A single leucine, on a loop of the target, sits in a pocket that the starting binder forms from a helix, a strand and a loop. The target is a DUF2634 domain-containing protein, possibly just one domain of it, and the binder is an 87-residue minibinder. Every structure and binding outcome here comes from a structure prediction model, and none has been measured.

Target sequence: MANITVLALDPQTGDLCFDANGMLMLREDAEAIAQNVRNNLLTWKGEFPLNTDHGTDWERVVQQPRSEAVDEADSVVRSSIFQEPYVQEISSLSMTADGRALGVEFSGVLYNGETIRVEVNTGG

Starting binder: SLLWLAGGNGLNAVARPRDGDRQVVVLEARVDKDEDEVRRFIRYLRFVFDNLKRNPRLKNKDVSYEVEYDDENKTVTVRLTLVKKAQ

In silico complex, binder last:
């Protein structure tokens, strides 16, 4: 598995993170992949103008009746997680309705054997 | 929202040797739009990065950027350079 580096984002604010010298903070490898999955889940498909396939098809979820929304969300969330090519398998995936949003908890195994965990509220 | 600036769209940030005073970050994204649409969005990216230069967290840095579009490979590249101001 190749080394992966991305800009670090604050998971609470979505803002760029800076180190003690005021330079841009980076995340690497498992932390980078976890951030990428989090970003995929928080991005509505179509929201990124340069690549409209990027993100999660939340529009498809909100079109469903409430009784079917969680099942549809399961499908689109799994597809979104696997947009990240370094995720080998999903160890657990749990979704909880939270008002108009879904809480998503995901754990997975990367191709290098490391594990990641991601929590987000989105979808609604 | 700046989520797509640090996204996992196959983006690679290439770490450059850092001399304490200088950082270079290269961001790359694959695109699925035609050249005219991409270049219109690049004008928006320039606006976004111009606003980043005014971020209070960067007041002691000189921030520059270059945006490149390779239509043959359908790739947009942004090169950010941060240089600590002399004080």
């Amino acid at each position: 598995m190749a080394n992966i580096t991305v800009l670090a984002l604050d998971p609470q604010t979505g803002d760029l993170c800076f180190d003690a010298n005021g330079m841009l903070m980076l995340r690497e490898d498992a932390e980078a992949i976890a951030q990428n999955v989090r970003n995929n889940l928080l991005t509505w498909k179509g929201e990124f103008p340069l690549n409209t396939d990027h993100g999660t098809d939340w529009e498809r979820v909100v079109q469903q009746p409430r009784s079917e929304a969680v099942d549809e969300a399961d499908s689109v969330v799994r597809s979104s997680i696997f947009q990240e090519p370094y995720v080998q398998e999903i160890s657990s995936l749990s979704m909880t309705a939270d008002g108009r949003a879904l809480g998503v908890e995901f754990s997975g195994v990367l191709y290098n054997g490391e594990t990641i965990r991601v929590e987000v509220n989105t979808g609604g | 929202s700046l989520l797509w600036l640090a996204g996992g769209n196959g983006l690679n940030a290439v770490a450059r040797p850092r001399d304490g005073d200088r950082q270079v970050v290269v961001l790359e994204a694959r695109v699925d739009k035609d050249e005219d649409e991409v270049r219109r969005f690049i004008r928006y990216l320039r606006f976004v990065f111009d606003n980043l230069k005014r971020n209070p967290r960067l007041k002691n840095k000189d921030v520059s950027y270059e945006v490149e579009y390779d239509d043959e490979n359908k790739t947009v590249t942004v090169r950010l350079t941060l240089v600590k101001k002399a004080q």

That leucine is the target's Leu50, next to Phe48 and Pro49. The site also includes a nonpolar patch formed by Leu16, Phe18, Met23 and Leu24, and a helix bearing Gln35, Asn36 and Asn39. Each candidate is built on the best design so far, called the reference, and compared with it. We begin with the starting binder in that role.

How would you classify the effect of Q23F/D32Q on binding: increased, decreased or unchanged?

Prediction: decreased. The binder's Gln23, on its second strand, packs against the target's Met23 and Leu24 and hydrogen-bonds to the Leu24 backbone. Phenylalanine extends the packing to Leu26 but cannot make that bond. The binder's loop residue Asp32 hydrogen-bonds to the target's Leu50 and Thr52, whereas glutamine makes no lasting contact. Either loss could be responsible, and we keep the reference.

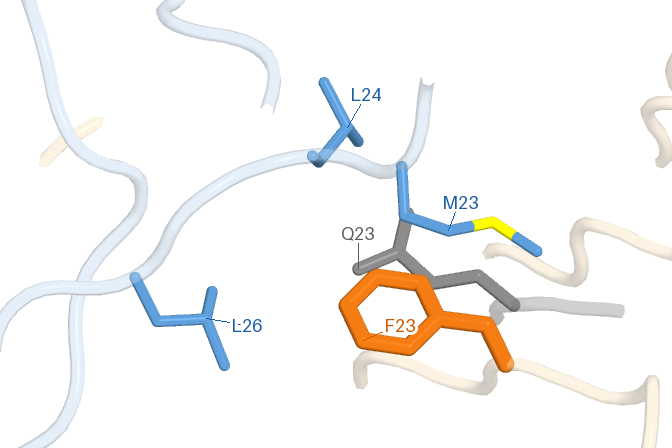
Q23F beside the target's Met23, Leu24 and Leu26, with the old side chain gray, the new one orange and target residues blue. Each close-up shows one of several predicted models, with close polar atoms joined by dashes; some don't hold up in repeat predictions, and the text doesn't count them.

Suppose someone swaps in L5N/L52I. Would that be an upgrade for binding?

Prediction: no, more of a wash. In the binder's N-terminal loop, Leu5 only grazes the target's Leu7, and asparagine only grazes Asn39. On the binder's first helix, isoleucine gives up the contact that Leu52 has with the target's Leu16. The effects may be small or may cancel. Neither substitution is kept.

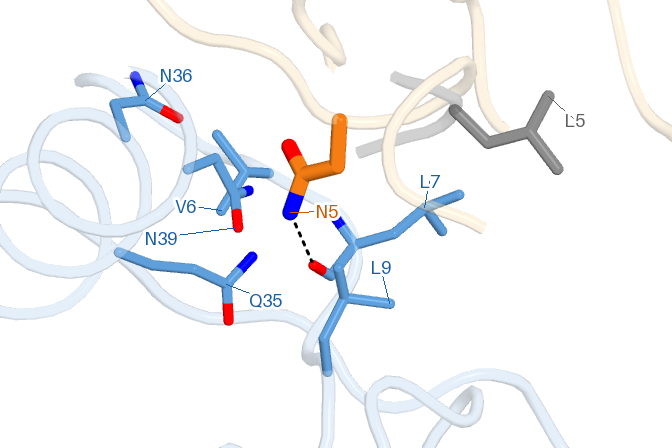
L5N near the target's Leu7, Leu9 and Asn39.

Is R18V/Q23F positive, negative or null for affinity?

Prediction: strongly negative, most likely. Valine removes the charge with which the binder's loop residue Arg18 pairs with the target's Asp19, and phenylalanine again removes Gln23's hydrogen-bonding group. The model cannot place this candidate reliably, so there are no new contacts to read. Losing both polar links may be too much, but we cannot divide the blame. The reference stands.

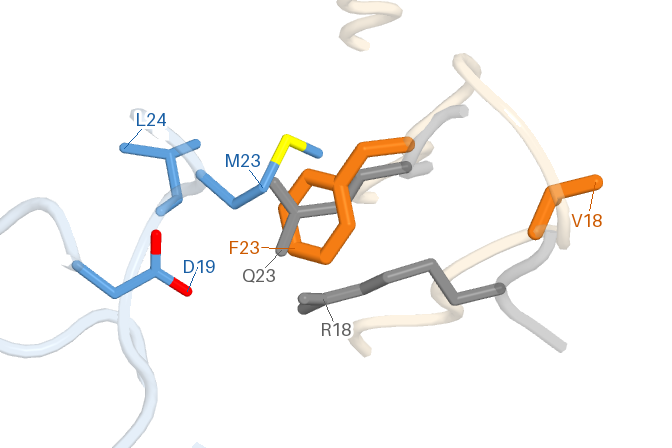
Q23F and R18V with the target's Asp19, Met23 and Leu24.

Does Q23E/K33R leave binding increased, decreased or unchanged?

Prediction: decreased. Glutamate keeps the contacts of the binder's Gln23. Arginine at binder loop position 33 packs on the target's Pro49 and bonds to its backbone, where lysine hardly reaches. However, the binder's Lys61 and Leu82 both lose the target's Met23. An extra negative charge may be unwelcome against this acidic target, though the pair leaves the cause open. We discard both.

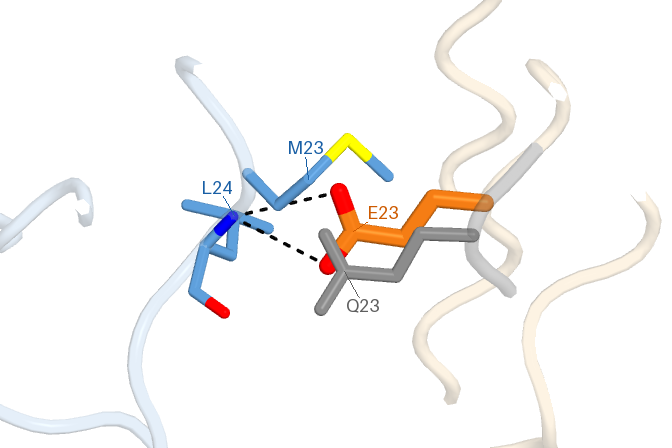
Q23E beside the target's Met23 and Leu24.

Would swapping in L3R/A13V be an upgrade?

Prediction: yes, an upgrade. Leu3, in the binder's N-terminal loop, simply packs on the target's Leu42. Arginine keeps that contact, adds Gly14 and Asn39, and hydrogen-bonds to the backbone of Pro11 and Gln12. Its long stem and polar tip seem suited to a spot offering both nonpolar surface and backbone oxygens.

On the binder's first strand, Val13 keeps alanine's contacts with the target's Thr5 and Val6 and adds packing on Thr5. The binder's Arg16 also gains a salt bridge to the target's Glu28, while some contacts with Leu7 and Leu50 lapse. The substitutions share the credit, and both enter the new reference.

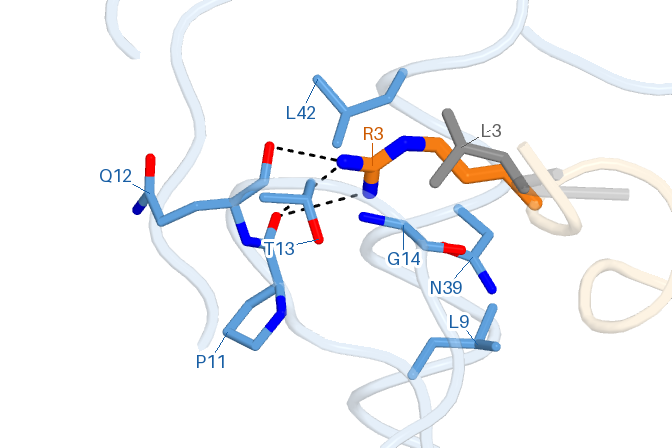
L3R among the target's Pro11, Gln12, Gly14, Asn39 and Leu42.

How would you rate L2F for affinity: positive, negative or null?

Prediction: positive, most likely. Near the binder's N-terminus, phenylalanine does what leucine did, packing on the target's Leu9 and Leu16 and bonding backbone to backbone with Gly14. The larger ring may fill this nonpolar spot better. Further along the loop, the binder's Gly7 and Gly10 gain backbone hydrogen bonds to the target's Asn36 and His54, respectively, although Val13 loses its bond to Thr5. This candidate becomes the reference.

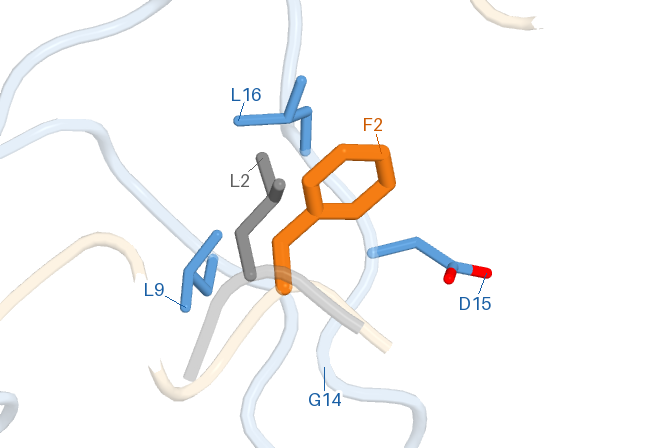
L2F with the target's Leu9, Gly14, Asp15 and Leu16.

Now classify K61F: is binding increased, decreased or unchanged?

Prediction: decreased. Lys61, on the binder's third strand, lies against the target's Gly22 and Met23 and hydrogen-bonds to the backbone of Asn21. Phenylalanine touches the same residues without the bond, and the binder's Leu82 loses Met23. This turn of the target appears to prefer a hydrogen-bond donor to extra bulk, so lysine stays.

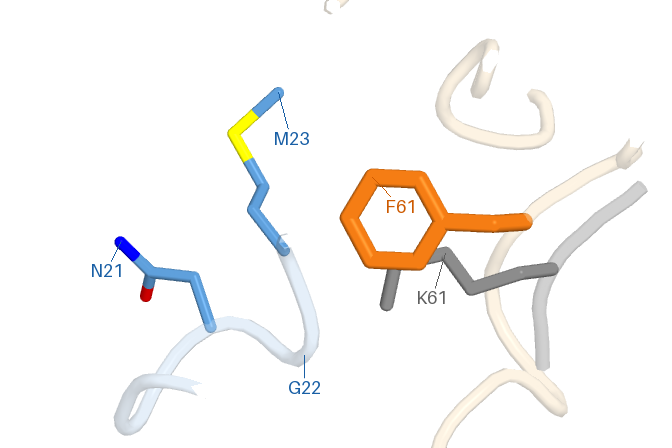
K61F against the target's Asn21, Gly22 and Met23.

Suppose we try L11R. Is that an upgrade?

Prediction: no, a downgrade. The binder's loop residue Leu11 just brushes the target's Phe48, and arginine finds no stable partner. Nearby, the binder's Gly10 loses its bond to the target's His54, and Arg3 slips off Gly14. The harm may be indirect, with an unpaired charge unsettling the loop. We keep leucine.

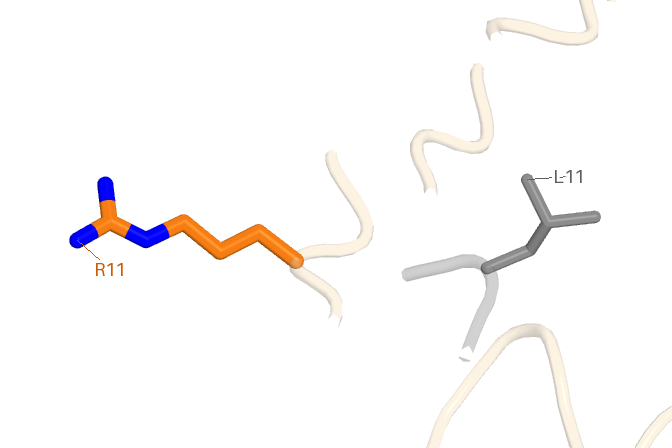
L11R, with the old binder laid onto the new pose and no target residue close enough to be drawn.

Would you call F41M positive, negative or null for affinity?

Prediction: negative, most likely. From the binder's first helix, Phe41 covers the target's Phe48, Pro49 and Leu50. Methionine reaches only Leu50, and contacts along the binder's N-terminal loop are reshuffled. A broad, flat ring probably spans this ridge better than a thin, flexible chain. Phenylalanine remains.

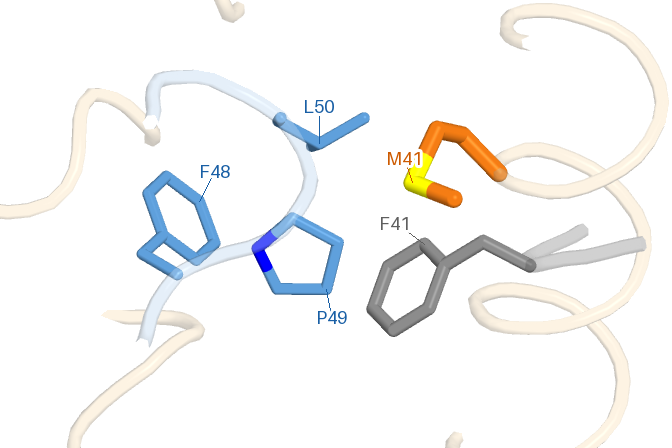
F41M facing the target's Phe48, Pro49 and Leu50.

With A6S, is binding increased, decreased or unchanged?

Prediction: increased. Ala6, in the binder's N-terminal loop, only packs on the target's Val6. Serine keeps that contact and hydrogen-bonds to Gln35, Asn36 and Asn39, while the backbones of binder residues 3 and 6 also bond to Asn39. A hydroxyl adds little bulk and can both donate and accept hydrogen bonds, which plausibly suits this cluster of amides. Ser6 joins the reference.

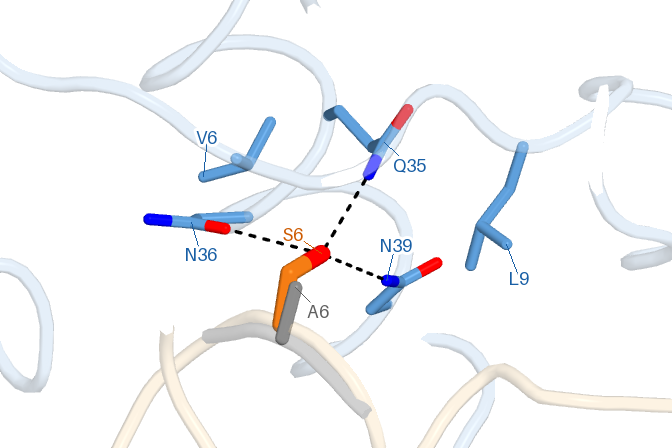
A6S with the target's Val6, Gln35, Asn36 and Asn39.

If someone swaps in N55H, is that an upgrade?

Prediction: no, a large downgrade. The binder's loop residue Asn55 scarcely meets the target's Phe18, and histidine packs against it. Yet the binder's Phe2, Arg3 and Ser6 each lose a contact, with the target's Asp15, Asn39 and Val6 respectively. The new ring may nudge the binder out of place, though these changes hardly explain so large a drop. The reference holds.

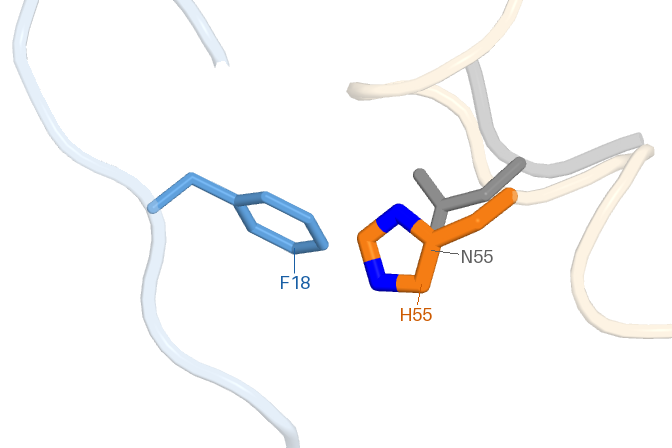
N55H next to the target's Phe18.

How does Y44F rate for affinity: positive, negative or null?

Prediction: null, most likely. Position 44 lies on the binder's first helix, and neither ring keeps a contact with the target. The hydroxyl seems to matter little, and we leave tyrosine in place.

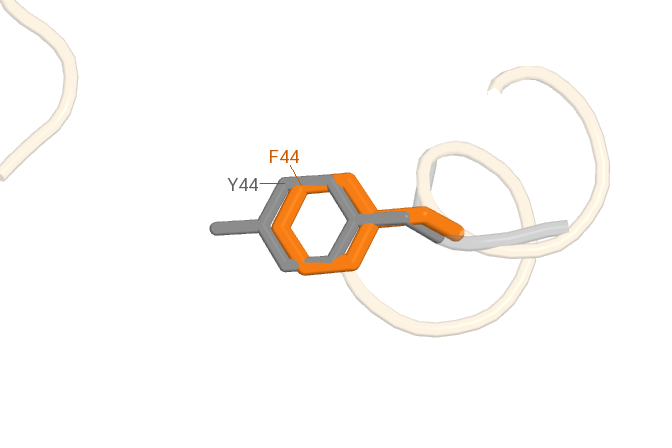
Y44F, with no target residue close enough to be drawn.

Where would you class binding after L58R: increased, decreased or unchanged?

Prediction: decreased. Leucine and arginine both pack on the target's Phe18 from this binder loop. With arginine, though, the binder's Phe2 and Arg3 lose hydrogen bonds to the target's Gly14 and Gln12, even as Val13 regains Thr5. A charged side chain may sit less comfortably on this nonpolar patch and disturb the neighboring contacts. Leu58 stays.

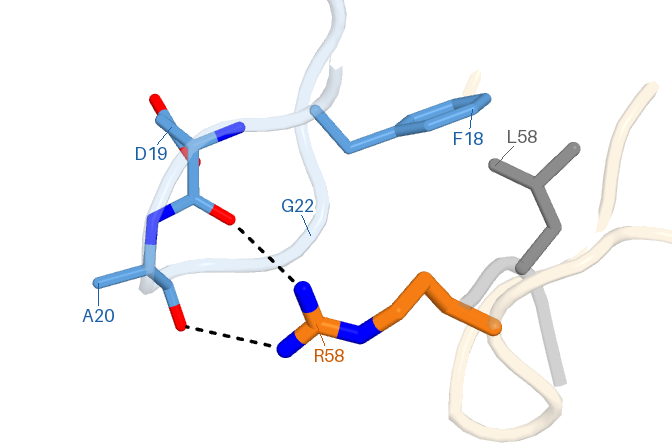
L58R near the target's Phe18, Asp19, Ala20 and Gly22.

Suppose G7R/R57W goes in. Would binding get an upgrade?

Prediction: no, a large downgrade. The backbone of the binder's Gly7 bonds to the target's Asn36 and His54. Arginine trades those bonds for packing on Asn36 and a salt bridge to Glu84. At binder loop position 57, tryptophan packs on the target's Phe18, as arginine did. The binder shifts, and its Phe2 and Arg3 lose their bonds to the target's Pro11, Gln12 and Gly14. The loop may need glycine's small size, but tryptophan's bulk could also be responsible. Neither is kept.

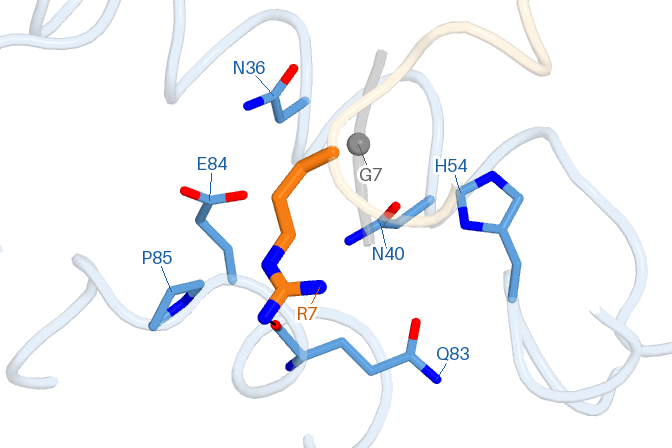
G7R among the target's Asn36, Asn40, His54 and Glu84.

Is L11F/L82Q positive, negative or null for affinity?

Prediction: null, most likely. Phenylalanine at binder position 11 packs on the target's Phe48 and Leu50, improving on leucine's faint touch. On the binder's fourth strand, Gln82 retains leucine's packing on the target's Met23 and Leu24 and adds bonds to the backbone of Gly22 and Leu24. Meanwhile, the binder's second strand loses packing on Leu7, Leu24 and Phe48. Gains and losses appear to balance, and the reference is unchanged.

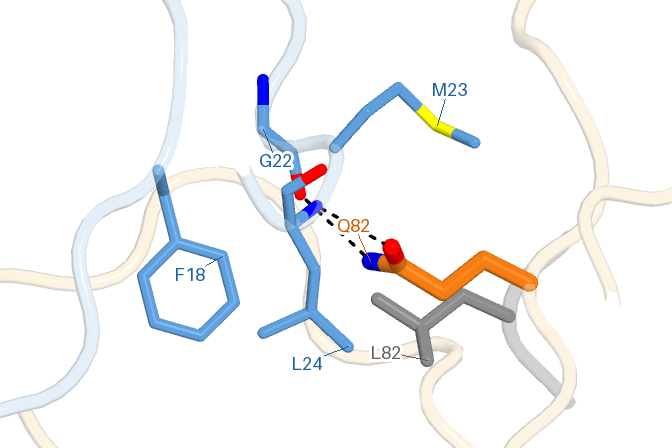
L82Q with the target's Phe18, Gly22, Met23 and Leu24.

Take L52I on its own: is binding increased, decreased or unchanged?

Prediction: decreased. This time isoleucine keeps the contact with the target's Leu16, and the only loss is the binder's Asp32 packing on the target's Thr52. That explains little, although a side chain branched near the backbone may suit the binder's helix less well. The earlier neutral result came with L5N and a different reference, so it need not carry over. Leucine stays.

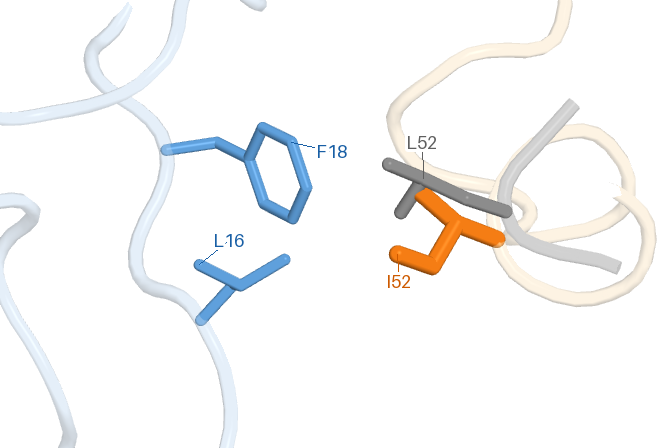
L52I beside the target's Leu16 and Phe18.

Would L80K be an upgrade if someone swapped it in?

Prediction: no, a large downgrade. Leu80, on the binder's fourth strand, packs against the target's Leu24. With lysine, the model finds no dependable arrangement of the complex. Burying a charge among nonpolar side chains is a plausible cause, whether it harms the interface or the binder's own fold. We keep the reference.

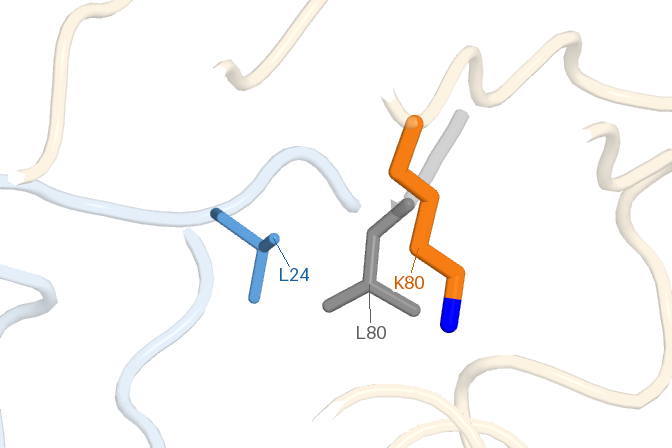
L80K with the target's Leu24.

What rating does L82P get for affinity: positive, negative or null?

Prediction: negative, most likely. The binder's Leu82 covers the target's Met23 and Leu24, but proline reaches only Met23. The binder's Arg3 also leaves the target's Pro11, Gln12 and Gly14 and pairs with Glu47. Proline is short and lacks the backbone NH that strands use for pairing, so it may both lose reach and distort the strand. It is not adopted.

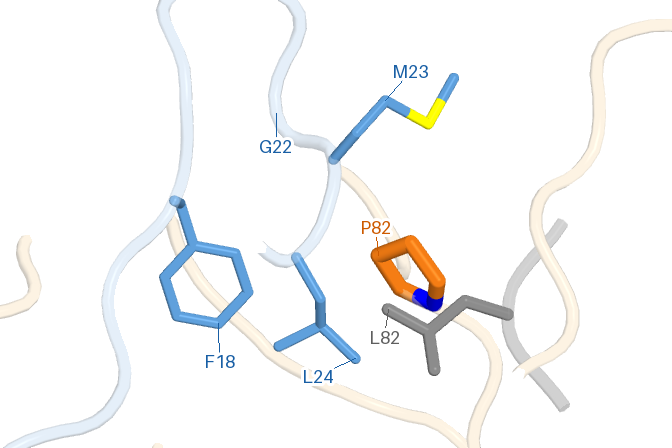
L82P near the target's Phe18, Gly22, Met23 and Leu24.

The best design overall carries L2F/L3R/A6S/A13V. It is predicted to bind far better than the starting binder, and its interface is modelled with confidence.

Final binder: SFRWLSGGNGLNVVARPRDGDRQVVVLEARVDKDEDEVRRFIRYLRFVFDNLKRNPRLKNKDVSYEVEYDDENKTVTVRLTLVKKAQ

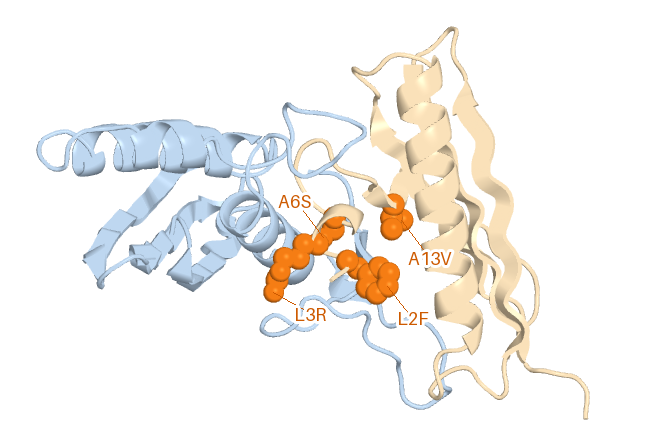
The whole final complex, with the target pale blue, the binder pale orange and the side chains that differ from the start as orange spheres.

So what does this target want from a binder? The predictions favor an N-terminal loop fitted closely to its surface. That means an aromatic ring at binder position 2 against the target's Leu16, and a small hydroxyl at 6 among Gln35, Asn36 and Asn39. They also favor arginine at 3, reaching the backbone of Pro11 and Gln12, together with valine at 13, a pair tested only jointly. Gly7 seems worth keeping for its backbone bonds.

Elsewhere, the predictions favor nonpolar cover: Phe41 over the target's Phe48, Pro49 and Leu50, and leucines at binder positions 52, 58 and 80 against Leu16, Phe18 and Leu24. Around this packing they favor keeping the binder's hydrogen bonds from Lys61 and, less certainly, Gln23 and Asp32.

They disfavor positive charges at binder positions 11, 58 and 80, histidine at 55 and proline at 82. Above all, they caution against valuing a new contact in isolation, because several candidates gain one while losing others and are predicted to bind worse.